# Fitting a helical minibinder to the TRIM14 B30.2/SPRY domain

The site on the B30.2/SPRY domain of mouse tripartite motif-containing protein 14 (TRIM14) mixes basic side chains with aromatic rings and loop leucines. A partner must cover nonpolar surface while paying for the water it strips from nearby charges. The candidate here is an 86-residue, three-helix minibinder. All structures and binding outcomes below are computed predictions, not measurements.

Target sequence: ALLKTSPSPERALFLKYARTPTLDPDTMHARLRLSPDGLTVRCSLLGRLGPRPAPRFDALRQVLGRDGFAAGRHYWEVDVQEAGVGWWVGAAYPSLRRRGASAAARLGCNRESWCVKRYDLEYWAFHDGQRSRLRPRRDPHRLGVFLDYEAGILAFYDVAGGMSHLHTFHAAFQEPLYPALRLWEGPISIPRLP

Starting binder: MMTKKEALKQLMKLAVAEGLAEMKLENAQDNGSSSEEISKLTSEFLSAVKALDAFVEEVYEMGYTGFSEEVGDEGTLKALKEYANQ

The two are predicted to dock like this:
């Protein structure tokens, strides 16, 4: 069994920069439901019946973190063990288009966002029309996401797989980066880190 | 006019249609389909999203409540899978 409180030597280095970002319900698609602590998101067919304030995603089941990172080094984890058919984990600029389902709004399919995804048993890294097939040694159940803003690094790791590296994006970041999620049915959770 | 049970059946039908359209688009994106095909599937998916959203608003206007308790995430997924296999 995985020892959740006993970090590997590699994970311990990243935990120096640990964050527990909460998700922002004002951005989330109307069919998404967020736990009271802001850390677990799931999809429900009978989403909230009521007003849909801008600027929420109106077609894709996406949500952004409440706080963005504009400098420094940050590390957070995303638990996808129960996410079902598909999950998308990444980061986005606040300028990411919220309306519609075109590439401009899809997480990872534009200059404003980056993601690692699993869908139909395949793993991919997506940014700005570039897609890279990933072949992890095992099915990742928890992703580690590391941001070094000044170095232009957004990197992904399989936490349960000994922090094995999944993908690194390099970019000259132009806006604050917000954690970003897309889900089919969920749930997807952000675990609390020390 | 429309009963609560009929509204639930219509919600499930529209949700399945949206899910199928989304599956086609996601597969096309992952397989590197042409931009023309991606644009067509995107339009079809968005149309299904709008149809479902519009009907959800009609349900609200009918005064029906409690649907979220009657259609859980697990039930929605099962319905989508059953429809997709027809």
């Amino acid at each position: 069994a995985l020892l959740k409180t006993s970090p590997s030597p590699e994970r311990a280095l990243f935990l120096k920069y640990a964050r527990t970002p909460t998700l922002d319900p004002d951005t989330m698609h109307a069919r998404l439901r967020l736990s009271p602590d802001g850390l677990t998101v799931r999809c429900s067919l009978l989403g909230r019946l009521g007003p849909r304030p801008a600027p929420r995603f109106d077609a894709l089941r996406q949500v952004l973190g409440r706080d963005g990172f504009a400098a420094g080094r940050h590390y957070w984890e995303v638990d996808v063990q129960e996410a079902g058919v598909g999950w998308w984990v990444g980061a986005a600029y606040p300028s990411l288009r919220r309306r519609g389902a075109s590439a401009a709004a899809r997480l990872g399919c534009n200059r404003e966002s980056w993601c690692v995804k699993r869908y139909d048993l395949e793993y991919w890294a997506f940014h700005d029309g570039q897609r890279s097939r990933l072949r992890p040694r095992r099915d990742p159940h928890r992703l580690g996401v590391f941001l070094d803003y000044e170095a232009g690094i957004l990197a992904f790791y399989d936490v349960a797989g000994g922090m094995s590296h999944l993908h690194t994006f390099h970019a000259a970041f132009q806006e604050p980066l917000y954690p970003a999620l897309r889900l089919w049915e969920g749930p997807i959770s952000i675990p609390r880190l020390p | 006019m429309m009963t609560k049970k009929e509204a639930l059946k219509q919600l499930m039908k529209l949700a399945v249609a949206e899910g199928l359209a989304e599956m086609k688009l996601e597969n096309a994106q992952d397989n590197g389909s042409s931009s023309e095909e991606i644009s067509k599937l995107t339009s079809e998916f968005l149309s299904a999203v709008k149809a479902l959203d519009a009907f959800v608003e009609e349900v609200y206007e009918m005064g029906y409540t409690g649907f979220s308790e009657e259609v859980g995430d697990e039930g929605t997924l099962k319905a989508l899978k059953e429809y997709a296999n027809q």

Each trial mutates the running best, initially the starting binder, and is compared with it.

## Trial 1. E22M/Q29R/D30T

In helix 1, binder Glu22 forms salt bridges with target Arg61 and Arg182, Asp30 pairs with target Lys117, and Gln29 only grazes the surface. The modelled interface deteriorates sharply, leaving no reliable binding geometry. Lost charge pairing is a likely cause, although the three effects cannot be separated.

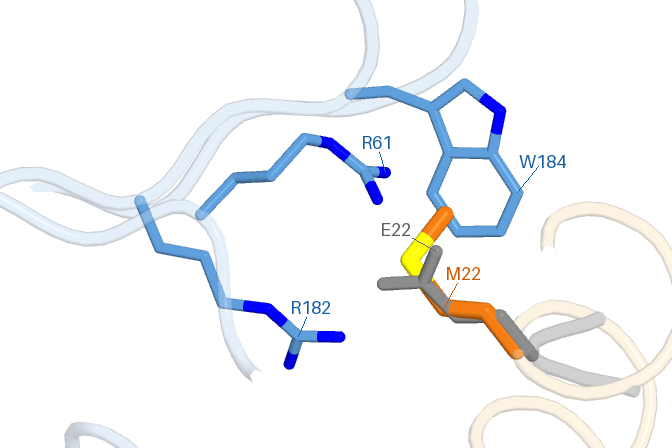
E22M, overlaid on the earlier pose, with the old side chain gray, the new one orange, and target Arg61, Arg182 and Trp184 blue. The close-ups each come from a single predicted structure, whose polar contacts are dashed; the text counts only contacts that most of the models share.

## Trial 2. E26D

Binder Glu26, also in helix 1, pairs with target Arg106, Lys117 and Arg182 and rests against Trp88 and Tyr119. The variant is a poorer predicted binder. Aspartate keeps both arginines but loses the lysine and the rings, probably because it is one methylene shorter.

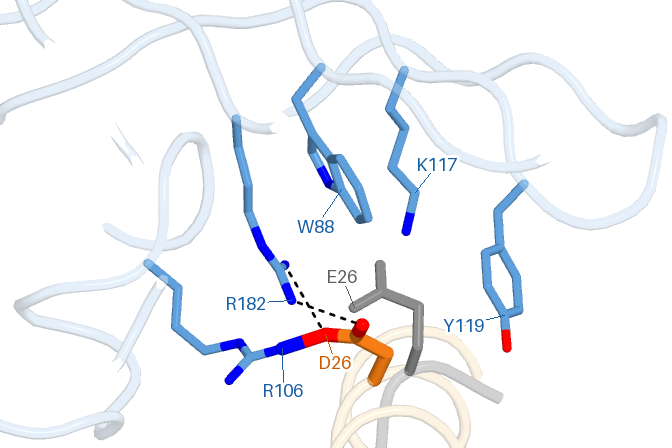
E26D among target Trp88, Arg106, Lys117, Tyr119 and Arg182.

## Trial 3. E26W

Tryptophan replaces the same glutamate amid its basic and aromatic partners. The result is a far poorer predicted binder that cannot be placed with confidence. A bulky, neutral indole presumably neither fits the space nor offsets the positive charge.

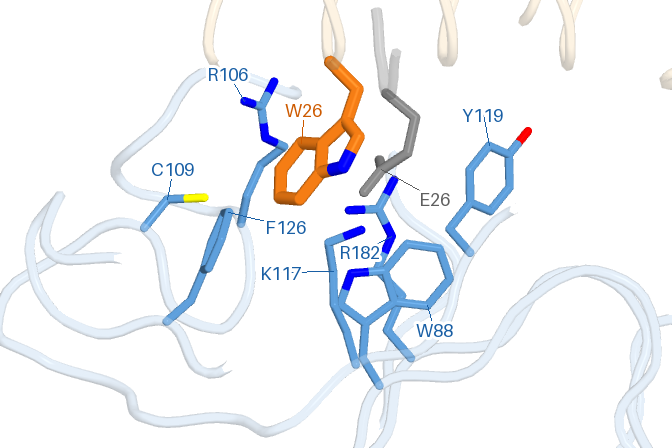
E26W with target Trp88, Arg106, Lys117, Tyr119 and Arg182.

## Trial 4. A15L

Binder Ala15, in helix 1, lies against target Leu45. With leucine the modelled interface improves, and A15L is carried forward. The new side chain only brushes target Arg31 and Leu45, so its own contacts hardly explain the gain. A shifted fit may contribute: binder Glu57 now pairs with target Arg48, and binder Asp73 and Leu77 engage target Leu45.

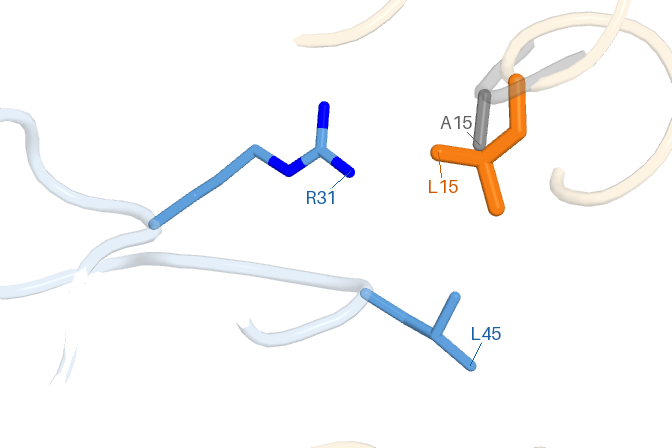
A15L beside target Arg31 and Leu45.

## Trial 5. L11M/D30V/V49A

Binder Leu11 touches target Leu46, Asp30 pairs with target Lys117, and Val49 skims target Asp58. The modelled interface deteriorates severely, and no dependable pose emerges. As in trial 1, losing the binder's Asp30 is a plausible but unisolated cause.

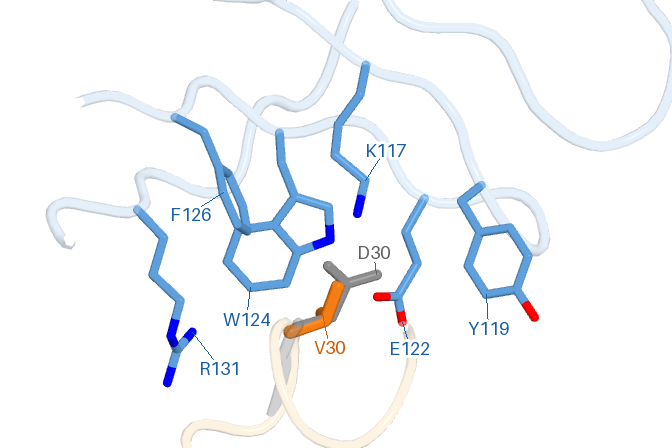
D30V, overlaid on the earlier pose, near target Lys117, Glu122, Trp124 and Arg131.

## Trial 6. M2L/E26D/Y60E

Binder Met2 has no lasting contact, Glu26 occupies the basic cluster, and Tyr60 in helix 2 leans on target Arg48. This combination is a much poorer predicted binder. Binder Asp26 again misses target Lys117 and Trp88, while Glu60 scarcely reaches target Arg48. The shortened acid at position 26 probably contributes.

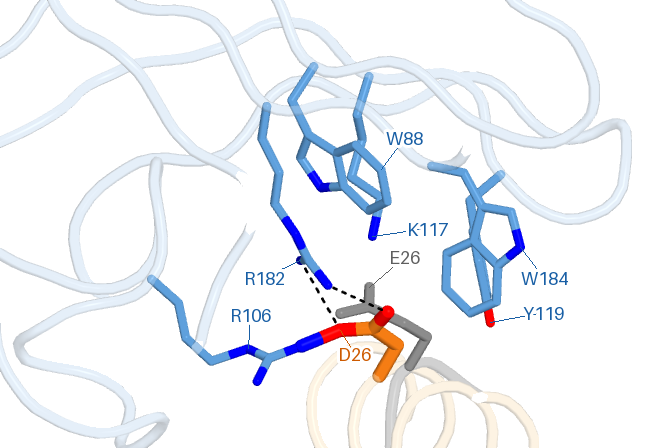
E26D amid target Trp88, Arg106, Lys117, Tyr119 and Arg182.

## Trial 7. D73K

In helix 3, binder Asp73 contacts target Ser44 and hydrogen-bonds to the Leu45 backbone. Charge reversal leaves the modelled interface about as good as before, and the running best stands. Lysine finds no steady partner, suggesting that the aspartate's contacts are dispensable.

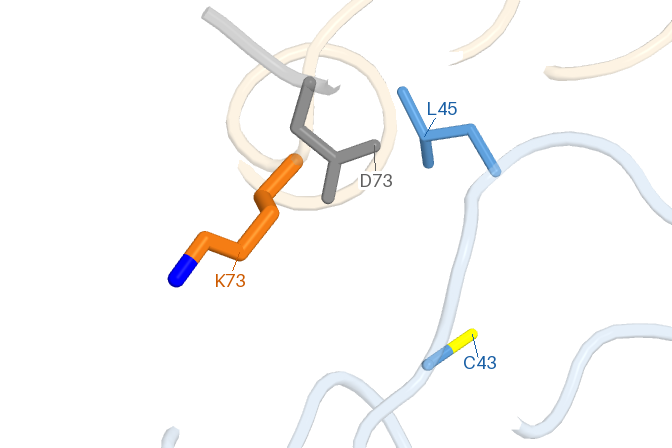
D73K near target Cys43 and Leu45, with the old binder overlaid on the new pose.

## Trial 8. E22Q

Binder Glu22 bridges target Arg61 and Arg182 while lying against Trp184. Its amide counterpart is a far poorer predicted binder, with no trustworthy placement. Because glutamine preserves size and shape, the negative charge appears to be what matters.

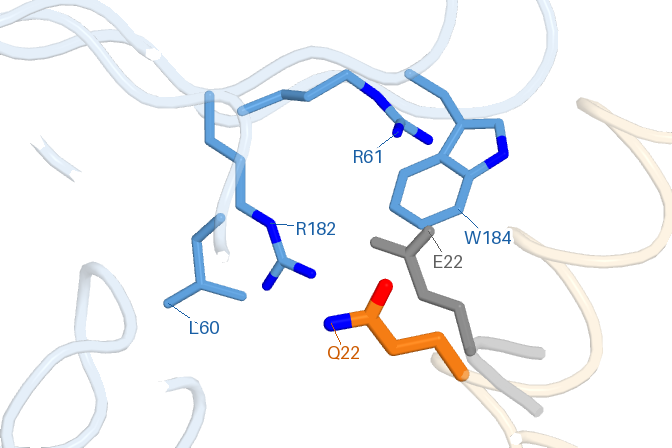
E22Q with target Leu60, Arg61, Arg182 and Trp184.

## Trial 9. E26D

Binder Glu26, still held by its basic and aromatic partners, is now shortened alone in the A15L background. The modelled interface deteriorates greatly. Contacts with target Lys117 and Trp88 disappear, though Tyr119 remains. Insufficient reach is again the likely reason, and could by itself account for trial 6.

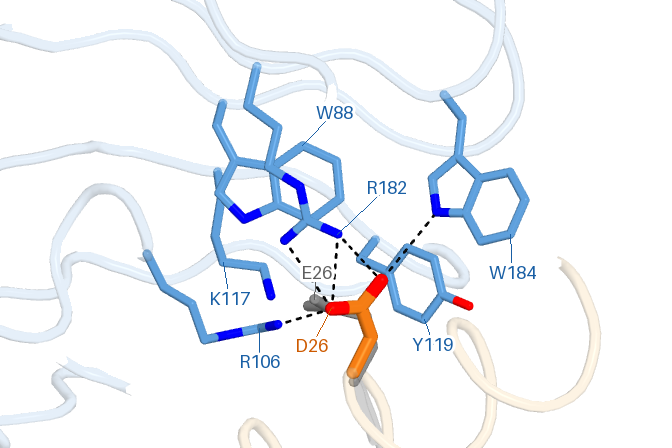
E26D beside target Trp88, Arg106, Lys117, Tyr119 and Arg182.

## Trial 10. L25D/Y60D/S68V

Binder Leu25, Tyr60 and Ser68, one in each helix, touch target Arg106, Arg48 and Leu46 respectively. A poorer predicted binder results. Asp25 gains a salt bridge to target Arg106 and Val68 meets target Leu45 and Leu46, but Asp60 disengages and binder Glu57 loses target Arg48. The losses may outweigh the gains.

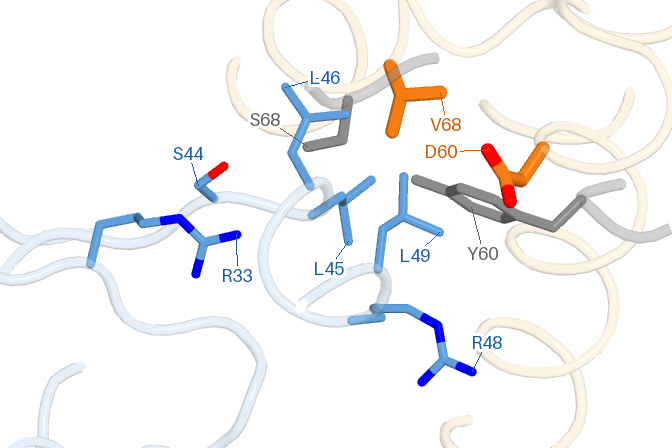
S68V and Y60D near target Leu45, Leu46, Arg48 and Leu49.

## Trial 11. E26Q

Glutamine keeps the length of binder Glu26 without the charge that faces target Arg106, Lys117 and Arg182. The modelled interface deteriorates steeply. Aromatic packing survives, but the salt bridges give way to a hydrogen bond with target Arg182. Taken with the aspartate variants, this suggests that both charge and reach are needed.

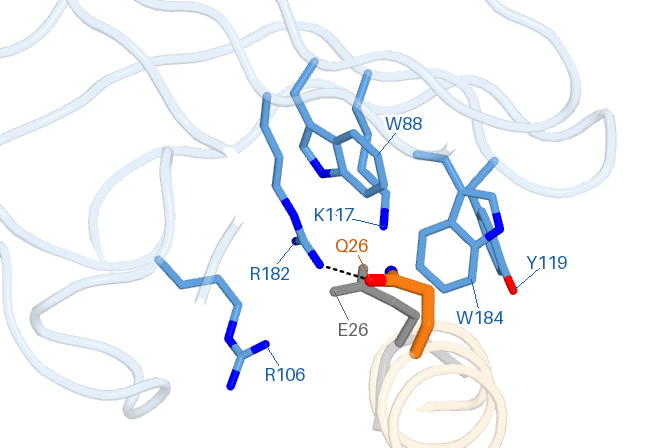
E26Q among target Trp88, Arg106, Lys117, Tyr119, Arg182 and Trp184.

## Trial 12. V49Q/S68E/D73R

Binder Val49, in helix 2, grazes target Asp58; Ser68 touches target Leu46, and Asp73 meets target Ser44 and Leu45. The variant is a better predicted binder and becomes the running best. Gln49 rests on target Ala59 and hydrogen-bonds to its backbone, Glu68 has no steady partner, and Arg73 brushes target Glu185 and Gly186. Binder Asp53 also pairs with target Arg31. The new polar contacts may help, but no single mutation can be credited.

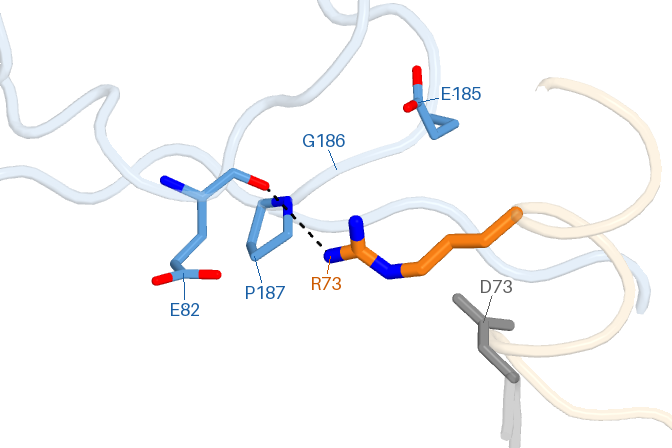
D73R near target Glu82, Glu185, Gly186 and Pro187, with the old binder overlaid on the new pose.

## Trial 13. G72A

Binder Gly72, within helix 3, makes only glancing contact with target Leu45. The modelled interface improves, and G72A is kept. Alanine settles against target Ser44, while binder Asn27 and Asn31 pick up target Tyr119 and Arg131 respectively. The methyl group plausibly fills a small gap and steadies the helix.

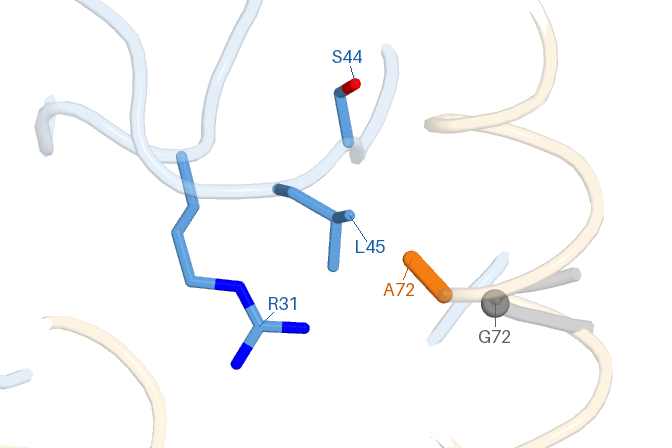
G72A with target Arg31, Ser44 and Leu45.

## Trial 14. M23L/A72H/R73N

Binder Met23 lies on target Trp184 and Ala72 on target Ser44; Arg73 now contacts target Glu185 and hydrogen-bonds to the Glu82 backbone. Together the mutations give a much poorer predicted binder. Leu23 adds target Tyr119 and His72 spreads over target Cys43, Ser44, Leu45 and Arg61, but Asn73 loses the hydrogen bond. Crowding by histidine or asparagine's shorter reach could be responsible.

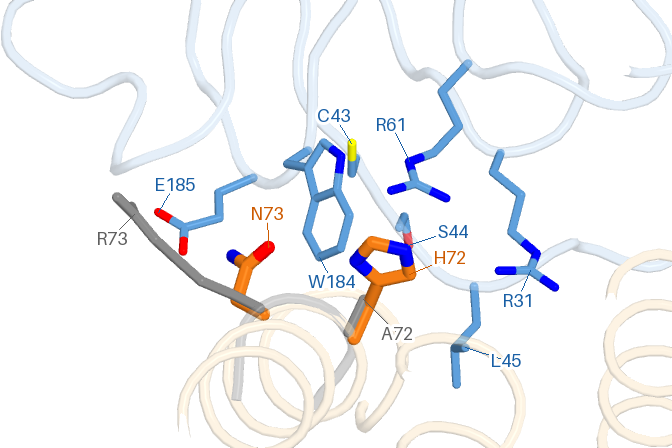
A72H and R73N near target Cys43, Ser44, Leu45, Arg61 and Glu185.

## Trial 15. Y60M

In the running best, Tyr60 hydrogen-bonds to the backbone of target Leu46. With methionine, the modelled interface deteriorates. The new side chain lies along target Gly47 and Arg48 but has no hydroxyl, and its packing apparently does not replace the lost bond.

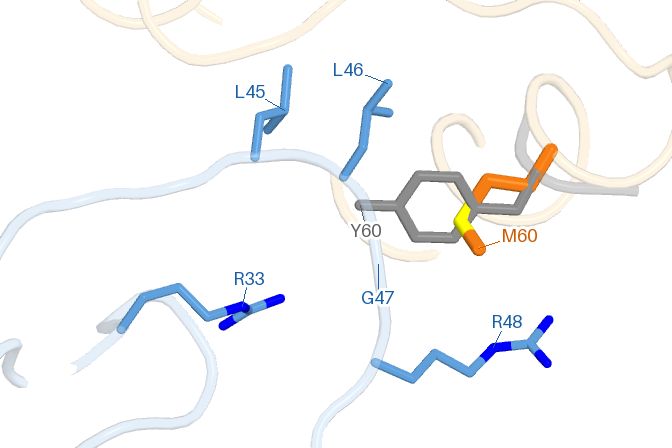
Y60M beside target Leu46, Gly47 and Arg48.

## Trial 16. E26D/Y60M/R73K

Binder Glu26 engages the basic cluster, while Tyr60 and Arg73 bond to the target backbone at Leu46 and Glu82. This variant is a poorer predicted binder. Asp26 misses target Lys117, Met60 merely rests on target Leu46, and Lys73 skims target Glu185 and Gly186. Each gives up a polar interaction, though their shares of the loss are unknown.

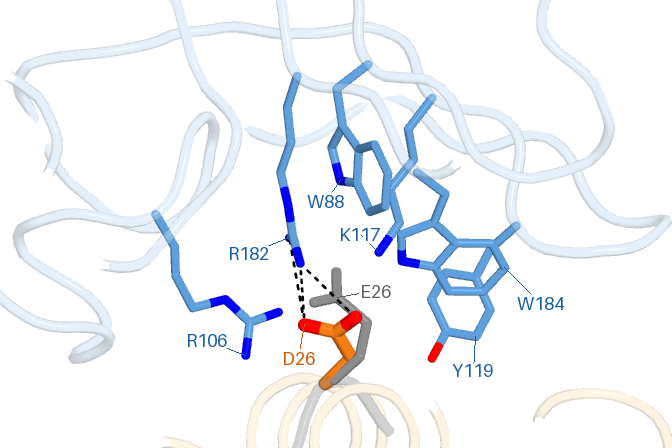
E26D with target Arg106, Lys117, Tyr119 and Arg182.

## Trial 17. T42E/D53Y/A72T

In helix 2, binder Thr42 grazes target Ala101 and Asp53 touches target Leu46; Ala72 sits on target Ser44. The modelled interface deteriorates sharply. Glu42 meets target Ser102, and Tyr53 hydrogen-bonds to target His29 and contacts Arg31 and Leu49, but Thr72 leaves target Ser44. A β-branched residue may suit that helical position poorly, although the contacts do not settle the cause.

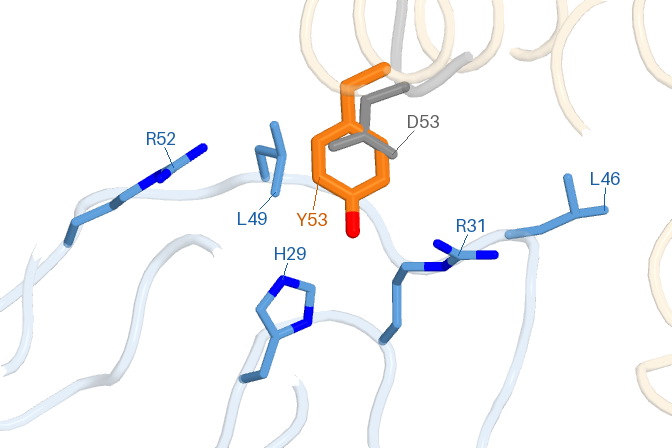
D53Y among target His29, Arg31, Leu46 and Leu49.

## What the target asks of a binder

The overall best comes from trial 13. It carries A15L/V49Q/S68E/G72A/D73R and is a far better predicted binder than the start, with a confidently modelled interface.

Final binder: MMTKKEALKQLMKLLVAEGLAEMKLENAQDNGSSSEEISKLTSEFLSAQKALDAFVEEVYEMGYTGFEEEVAREGTLKALKEYANQ

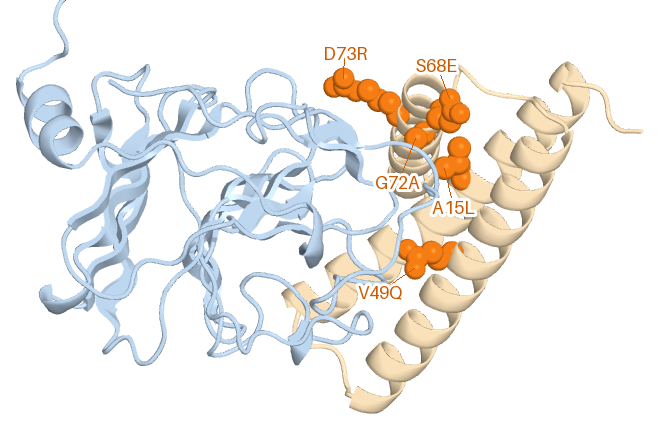
The final complex, with the target pale blue, the binder pale orange and side chains that differ from the start as orange spheres.

Above all, the predictions favor glutamates at binder positions 22 and 26. The first pairs with target Arg61 and Arg182, the second with target Arg106, Lys117 and Arg182. Binder Asp30 probably supports them at target Lys117, although it is never changed alone.

Around this charged center, they favor leucine at binder position 15 near target Leu45, a small alanine at 72 against target Ser44, and a hydrogen-bonding tyrosine at 60. Binder Gln49 and Arg73, long polar residues that reach the target backbone, are supported only as a set with Glu68.

The changes to avoid are neutralizing either central glutamate, shortening or enlarging the one at 26, and trading the tyrosine's hydrogen bond for packing alone. In these models, extra contacts count for less than having the appropriate charge at the appropriate distance.